The target was a pyocin activator PrtN family protein from Vibrio, or possibly one domain of it, and the binder was a nanobody of 119 residues. All structures and changes in binding described here were computed from predicted interfaces, and none was measured.

Target sequence: MSSFSKRVIENKNRKLDISRLTITHHLLMVQFSNRVVISIEEIADTYLGMSAATAKRRAKSGDLPFPVFKMGESAKSPFVVHVDDLASYIDFKCKQAESLWRDFQ

Starting nanobody: EVQLLESGGGLVQPGGSLRLSCAASGRISRIYPMAWFRQAPGKERELVSEISRSGNANYADSVKGRFTISRDNSKNTLYLQMNSLKPEDTAVYYCNALIQSGGRTHPYWGQGTLVTVSS

Backbone model:
């Protein structure tokens, strides 16, 4: 196998990764009614495996796996995540499982 | 551009130790979770260990008690201390991270560093 053939194979794998991220982004948009930002409370259980209270505490301390921010100026305004950053995190976690899926396929 | 570069791999006898490093360079706003993966010859890439920005770590069962992951956020550097090495730890070790470079976060991978555990 030439190094050119290895580059073509690597580019195909990169295309698959981009396609998977695009699909994840699209499905998240559908799940959240086309909202660009999603509250941490909405995703705490499903995507973070923690309570809303724990997720808020970690958002305040900067210990979530993606950037979070507040849209409002009130101290009670919820922390939110941009849907693209949530999608990147989901795909990061999916990389951990991909070898197991290949073994089963 | 953002790059991850692993170092510290090499040849070591069973029972020995190695310390891997992964330095991030380029325009970096913040690095979120970081991880070590490994790929042995003929096998699929597997997670070794993962660490949050605040230092919360998880380990694969096969390395618990022998490997310690850590990070230095001021240097944008990830570490893996590998003790009590076994021949089955022989693999290329890859650094992986979610990195924000001025915009949204994206996954990045290093090119890997080879660890060989052999008499």
């Amino acid at each position: 196998m030439s190094s050119f053939s290895k580059r073509v194979i690597e580019n195909k794998n990169r295309k698959l990764d981009i396609s998977r991220l695009t699909i994840t982004h699209h499905l998240l948009m559908v799940q959240f009614s086309n909202r660009v930002v999603i509250s941490i409370e909405e995703i705490a259980d499903t995507y973070l495996g923690m309570s809303a209270a724990t997720a808020k505490r970690r958002a305040k301390s900067g210990d979530l796996p993606f950037p979070v921010f507040k849209m409002g100026e009130s101290a009670k305004s919820p922390f939110v995540v941009h849907v693209d950053d949530l999608a990147s995190y989901i795909d990061f976690k999916c990389k951990q499982a991909e070898s197991l899926w290949r073994d089963f396929q | 551009e953002v790059q991850l570069l692993e170092s510290g791999g090499g040849l070591v006898q069973p029972g020995g130790s190695l310390r891997l490093s992964c330095a991030a360079s380029g325009r970096i706003s913040r690095i979120y979770p970081m991880a070590w993966f490994r790929q042995a010859p003929g096998k699929e890439r597997e997670l070794v260990s993962e660490i949050s920005r605040s230092g919360n770590a998880n380990y694969a069962d096969s390395v618990k008690g022998r490997f310690t992951i850590s990070r230095d956020n001021s240097k944008n550097t990830l570490y893996l201390q590998m003790n009590s090495l076994k021949p089955e730890d022989t693999a290329v070790y890859y650094c992986n991270a979610l990195i924000q470079s001025g915009g949204r976060t994206h996954p990045y991978w290093g090119q890997g560093t080879l660890v060989t555990v052999s008499s």

Residues are numbered sequentially along each chain, not by an antibody scheme. The starting design, which served as the first baseline, sat across a loop and a helix of the target. In CDR1, Y32 lay against target loop residues P65, F66 and P67, while P33 bridged P65 and helix residue F92. In CDR2, S54 hydrogen-bonded to target D63, and E50 formed a salt bridge with K93. CDR3 followed the helix, with N96 and L98 against target F92, and R104 and T105 at D85. Framework residues E44, L47 and W109 met target R102, Q96 and K95, respectively.

## Mutant 1: Y32N

Binder Y32, which rested on target P65, F66 and P67, was replaced by asparagine. When Y32N was introduced, the predicted complex was much weaker, and no reliable pose emerged. A small polar amide was probably a poor cover for this nonpolar stretch of loop.

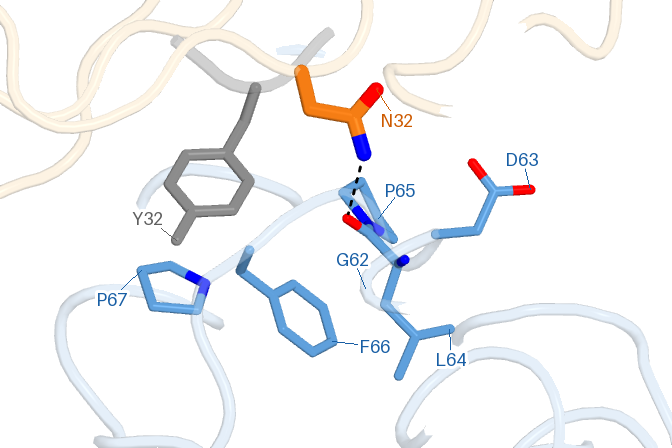
Y32N beside target residues G62 to P67, with the old side chain in gray, the new one in orange and the target in blue. In every panel, a dashed line is a polar contact in that particular model; the description keeps to bonds found in a majority of the models.

## Mutant 2: Y32F

Y32F removed only the hydroxyl from the ring lying on target P65, F66 and P67. Predicted binding was about level with the baseline. Phenylalanine kept the same contacts, suggesting that the ring mattered and the hydroxyl added little. The baseline retained tyrosine.

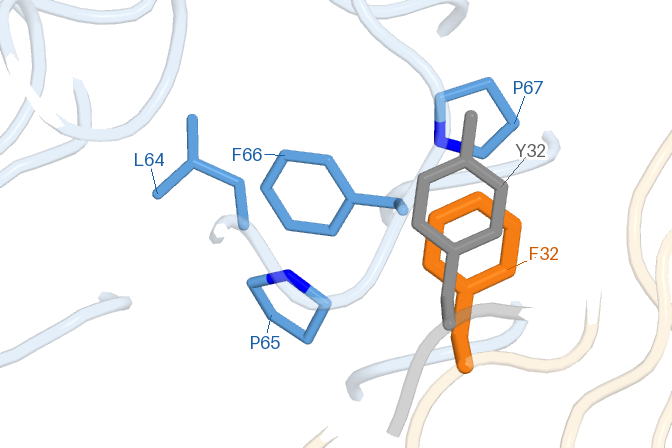
Y32F beside target L64, P65, F66 and P67.

## Mutant 3: T105L

In CDR3, T105 touched target P67 and D85, hydrogen-bonding to D85 through its side chain and to D85 and S88 through its backbone. With T105L, predicted affinity rose. Leucine packed against F66, P67, D85 and S88, keeping only the backbone bond to S88. Its longer nonpolar side chain probably filled the space between loop and helix well enough to repay the lost hydrogen bonds.

The binder also shifted. Its N96 gained a hydrogen bond to target Q96, P107 met F92 and W109 reached Q96, while the salt bridge from E50 to target K93 was lost. T105L was carried forward.

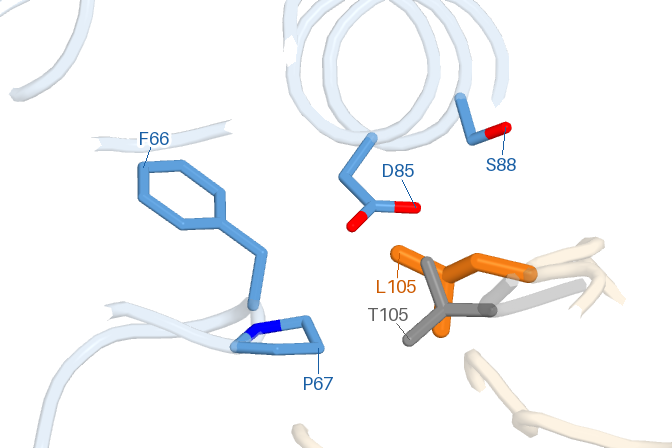
T105L among target F66, P67, D85 and S88.

## Mutant 4: N96T

Binder N96 in CDR3 now lay against target F92 and hydrogen-bonded to target Q96. According to the prediction, N96T made the binder worse at holding the target. Threonine kept the F92 contact but lost the hydrogen bond, probably because its hydroxyl had less reach than the amide. The pose moved, restoring the E50 salt bridge but breaking bonds from binder S52 and N56 to target D63.

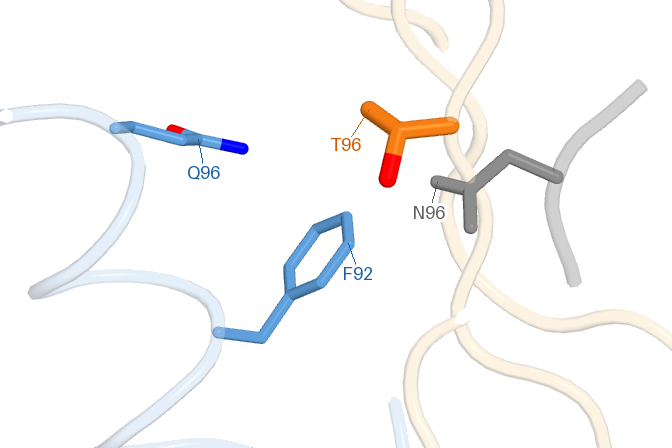
N96T beside target F92 and Q96.

## Mutant 5: Y32N with L105

Y32N was tested again on the baseline containing L105, where tyrosine still covered target P65, F66 and P67. It likely made a far looser binder, once more without a dependable pose. The added packing of L105 apparently could not make up for the missing ring.

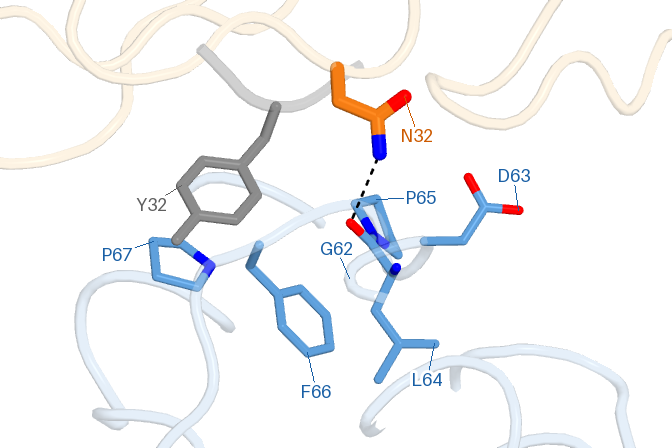
Y32N beside target loop residues G62 to P67.

## Mutant 6: R53V

R53 in CDR2, which only grazed target D63, was replaced by valine. The predicted effect of R53V on binding was favorable. The backbone at position 53 now hydrogen-bonded to D63. Arginine might seem the natural partner for aspartate, but it had formed no salt bridge, and the compact valine may have let CDR2 settle with its backbone facing the carboxylate. R53V joined T105L in the baseline.

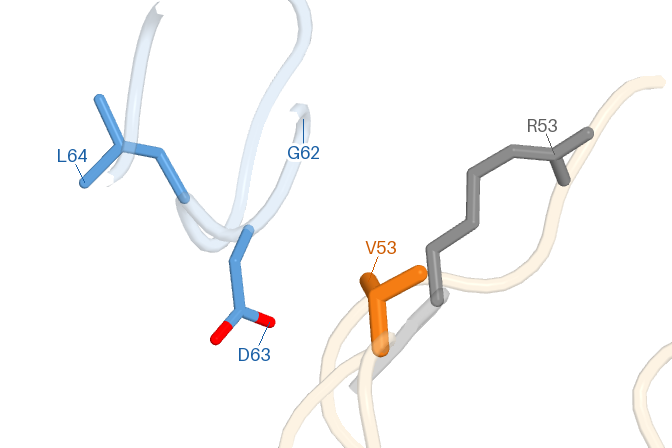
R53V beside target G62, D63 and L64.

## Mutant 7: L105V

L105V shortened the side chain that packed against target F66, D85 and S88. With this replacement, the modelled complex was weaker. Valine touched P67 and D85 and made backbone bonds to D85 and S88, much as the similarly shaped threonine had. It missed F66, which suggested that leucine's reach mattered as well as its nonpolar character. The binder also shifted, and its residues 52 to 54 lost hydrogen bonds to target D63.

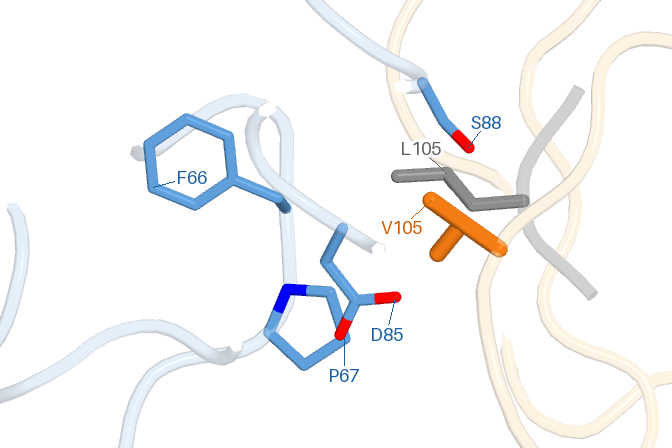
L105V among target F66, P67, D85 and S88.

## Mutant 8: Y108L

Y108 in CDR3 had no persistent contact with the target. For the Y108L mutant, the prediction was a large loss relative to the baseline. Leucine made no lasting contact either, yet the pose changed. Contacts did not explain the result, although the tyrosine may have supported the shape of CDR3.

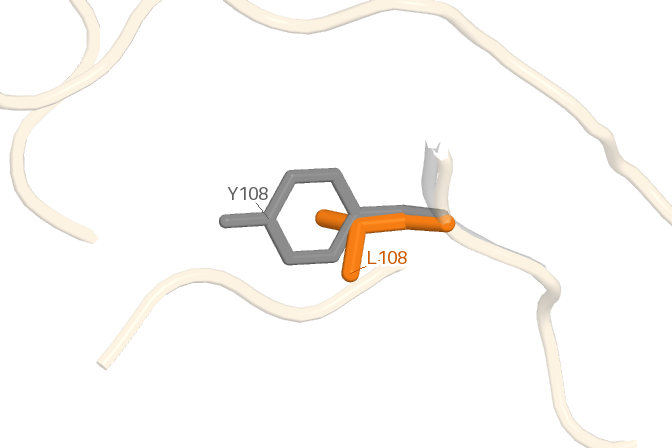
Y108L with the old binder laid onto the new pose, and no target residue near enough to draw.

## Mutant 9: Y32H

Y32H placed a smaller, more polar ring where tyrosine covered target P65, F66 and P67. Predicted affinity fell sharply. Histidine retained all three contacts and added hydrogen bonds to the backbone of L64 and F66, but the binder moved and its residues 52 to 54 lost bonds to target D63. The loop seemed to prefer a broad six-membered ring, and new hydrogen bonds were no substitute.

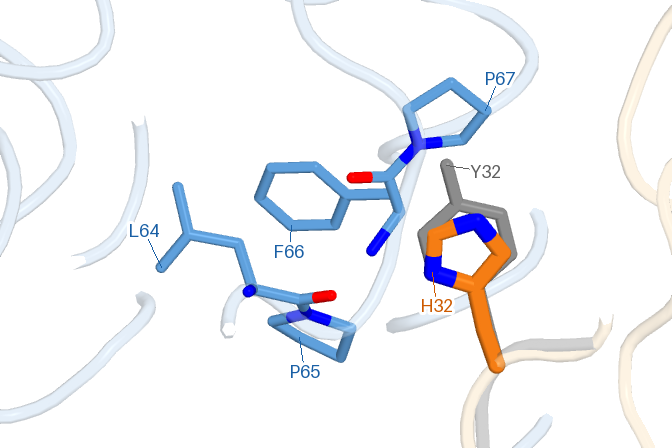
Y32H beside target L64 to P67, with the old binder laid onto the new pose.

## Mutant 10: P107L

P107 in CDR3 rested against F92 and K95 on the target helix. According to the prediction, P107L left the binder much less able to hold the target. Leucine kept F92 but lost K95. Binder N96 and W109 also lost contacts with target Q96, and V53 lost its bond to D63. Proline restricts the backbone, so it may have held CDR3 in a shape suited to the helix.

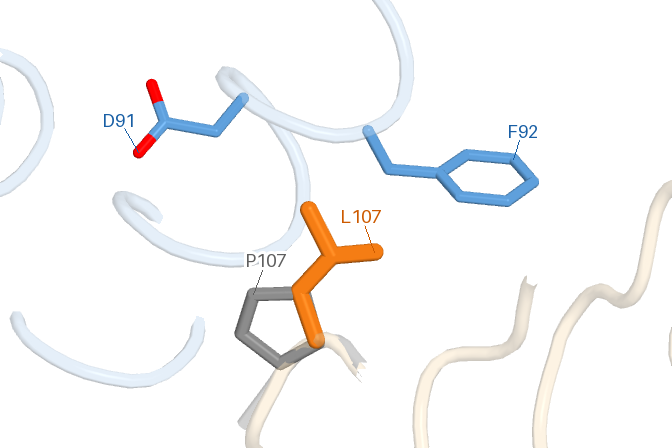
P107L beside target D91 and F92, with the old binder laid onto the new pose.

## Mutant 11: L105A

L105A reduced the side chain lying against target F66, D85 and S88 to a methyl group. It likely made a much looser binder than the baseline, and no pose could be assigned with confidence. Alanine presumably left empty the space that valine and threonine had partly filled.

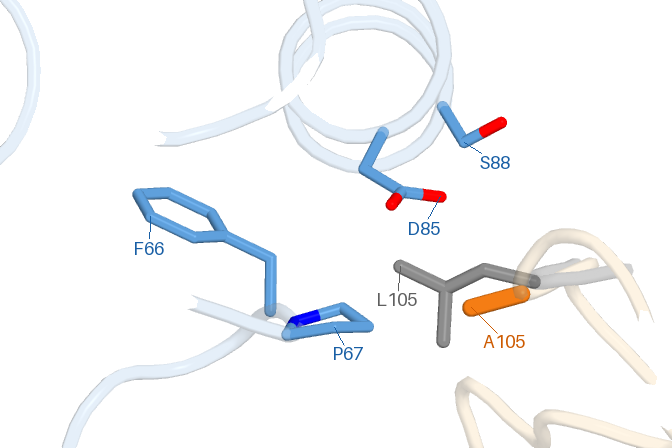
L105A among target F66, P67, D85 and S88.

## Mutant 12: A97Y

A97 in CDR3, in only marginal contact with target F92, was replaced by tyrosine. The computed effect on binding was strongly detrimental, and the mutant had no reliable pose. Between N96 and L98, which both met F92, a large ring may have crowded the interface or disturbed the nanobody's own packing.

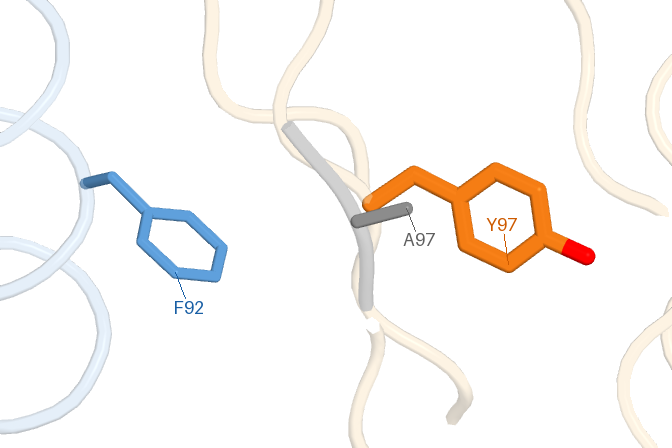
A97Y near target F92, with the mutant laid onto the earlier design's pose.

## Mutant 13: Y32I

Y32I exchanged the ring on target P65, F66 and P67 for a branched aliphatic side chain. When it was introduced, the predicted complex was far weaker and its pose uncertain. Hydrophobicity alone therefore seemed insufficient. Of the residues tried here, only tyrosine and phenylalanine offered the broad, flat face that stacks well against prolines.

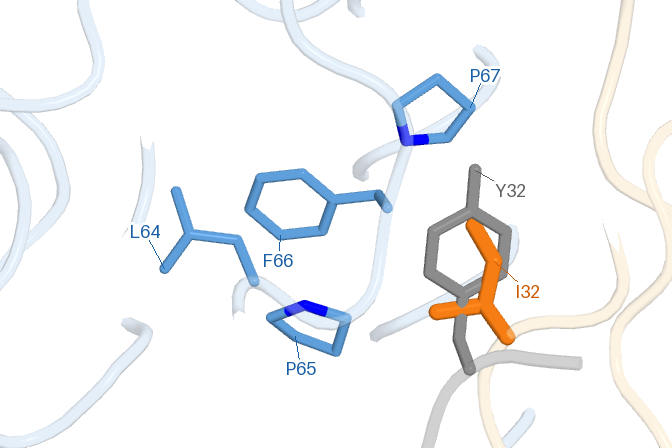
Y32I beside target L64, P65, F66 and P67.

## Mutant 14: R30Y

R30 in CDR1 only brushed target G62. The result computed for R30Y was a large loss against the baseline. Tyrosine found no stable contact, and binder S52, V53 and S54 lost interactions with target D63. The faint original contact could not account for this, and the effect may have passed indirectly through neighboring CDR2.

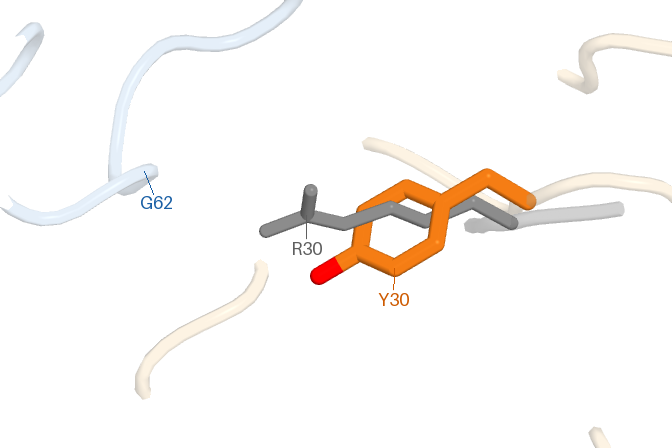
R30Y near target G62.

## Mutant 15: H106M

H106 lay between L105 and P107 in CDR3 and had no consistent contact with the target. With H106M, predicted affinity dropped steeply. Methionine just reached target S88, while the binder shifted and its residues 52 to 54 lost hydrogen bonds to D63. Histidine may have helped position its neighbors, though the contacts left the cause unclear.

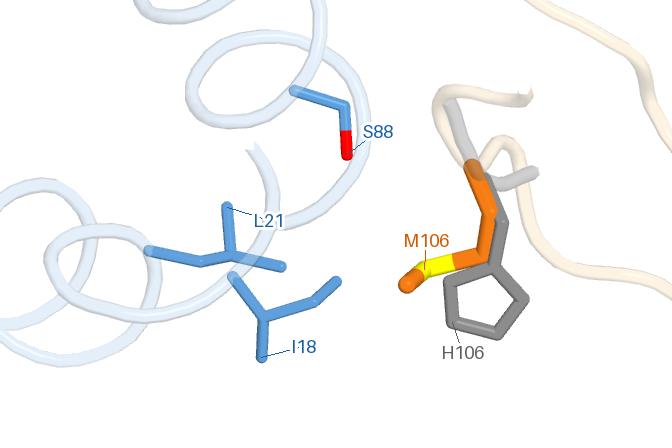
H106M near target I18, L21 and S88, with the old binder laid onto the new pose.

## Mutant 16: P107V

P107V put a side chain of similar size in place of the proline lying on target F92 and K95. According to the prediction, the binder became far worse at holding the target. Like leucine, valine retained F92 and lost K95. The pose shifted, and CDR2 lost hydrogen bonds to target D63. The two replacements together suggested that proline's ring mattered more than its bulk.

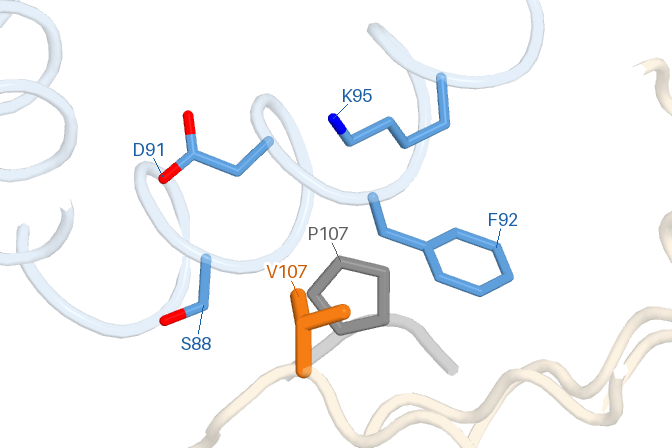
P107V beside target S88, D91, F92 and K95.

## Mutant 17: A35N

A35, at the end of CDR1, made only glancing contact with target Q96. A35N likely made a looser binder than the baseline. Asparagine brushed F92 instead and formed no hydrogen bond to the target. These faint contacts explained little, but an unpaired amide near a nonpolar surface may have been costly.

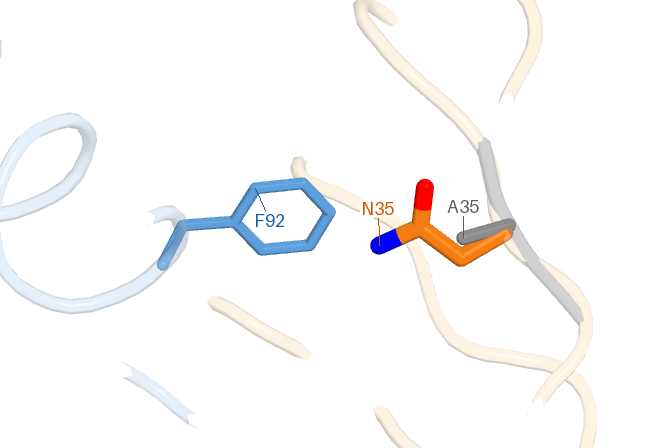
A35N near target F92, with the old binder laid onto the new pose.

## Mutant 18: L105N

L105N substituted a polar side chain of similar shape for the leucine against target F66, D85 and S88. Its predicted effect on binding was severely detrimental, with no trustworthy pose. Taken with the threonine, valine and alanine results, this suggested that the position was best served by both reach and a nonpolar tip.

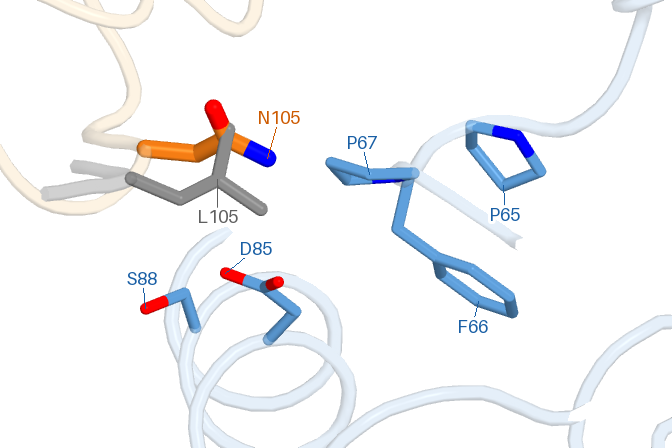
L105N among target P65, F66, P67, D85 and S88.

## Mutant 19: S52F

S52 in CDR2 hydrogen-bonded to target D63. When S52F was introduced, the modelled complex was weaker. Phenylalanine could not make that bond and only skimmed P65, Y89 and K93. The binder shifted, and V53 and S54 also lost their backbone bonds to D63. The bulky ring probably pushed CDR2 away from the aspartate.

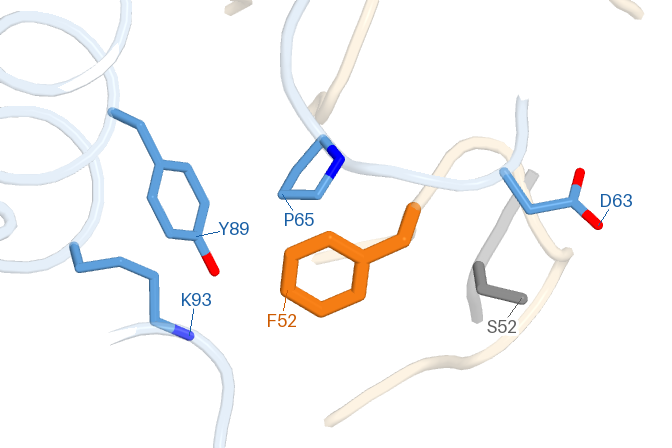
S52F among target D63, P65, Y89 and K93.

## What the target favors

The best design was R53V/T105L. It was predicted to bind far better than the starting nanobody, although its interface was modelled with only moderate confidence.

Final sequence: EVQLLESGGGLVQPGGSLRLSCAASGRISRIYPMAWFRQAPGKERELVSEISVSGNANYADSVKGRFTISRDNSKNTLYLQMNSLKPEDTAVYYCNALIQSGGRLHPYWGQGTLVTVSS

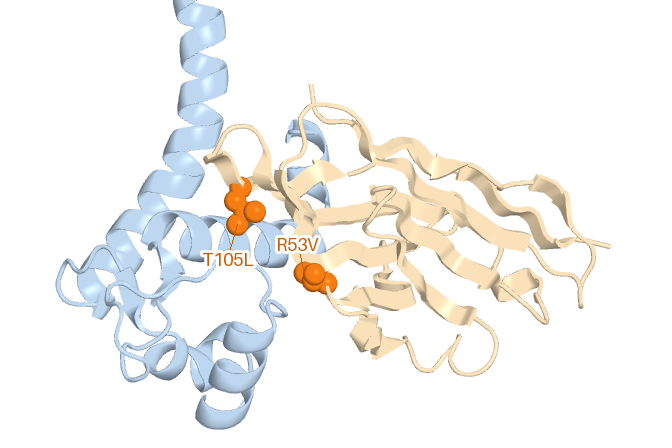
The final complex, with the target in pale blue, the binder in pale orange and the side chains that differ from the start as orange spheres.

The predictions favored nonpolar cover for the target's P65 to P67 loop and the adjoining helix. This meant tyrosine or phenylalanine at binder position 32 and leucine at 105, reaching target F66. Along the helix they favored proline at 107 against F92 and K95, and asparagine at 96 for its bond to target Q96. Binder P33 and L98 also packed around F92, and framework residues F37, R45 and W109 met the target near Q96, but none of these was varied.

Target D63 was the polar anchor, held by binder S52, V53, S54 and N56. Here the predictions favored compact side chains and an accessible backbone. Many mutants with weaker predicted binding lost bonds to D63 while regaining the salt bridge from binder E50 to target K93, so that bridge appeared to be a poor trade.

The predictions argued against asparagine, histidine or isoleucine at 32, short or polar side chains at 105, the loss of proline at 107, and larger residues at 35, 52 and 97. They also favored keeping R30, H106 and Y108, which scarcely met the target, if at all, but may have shaped the loops that did.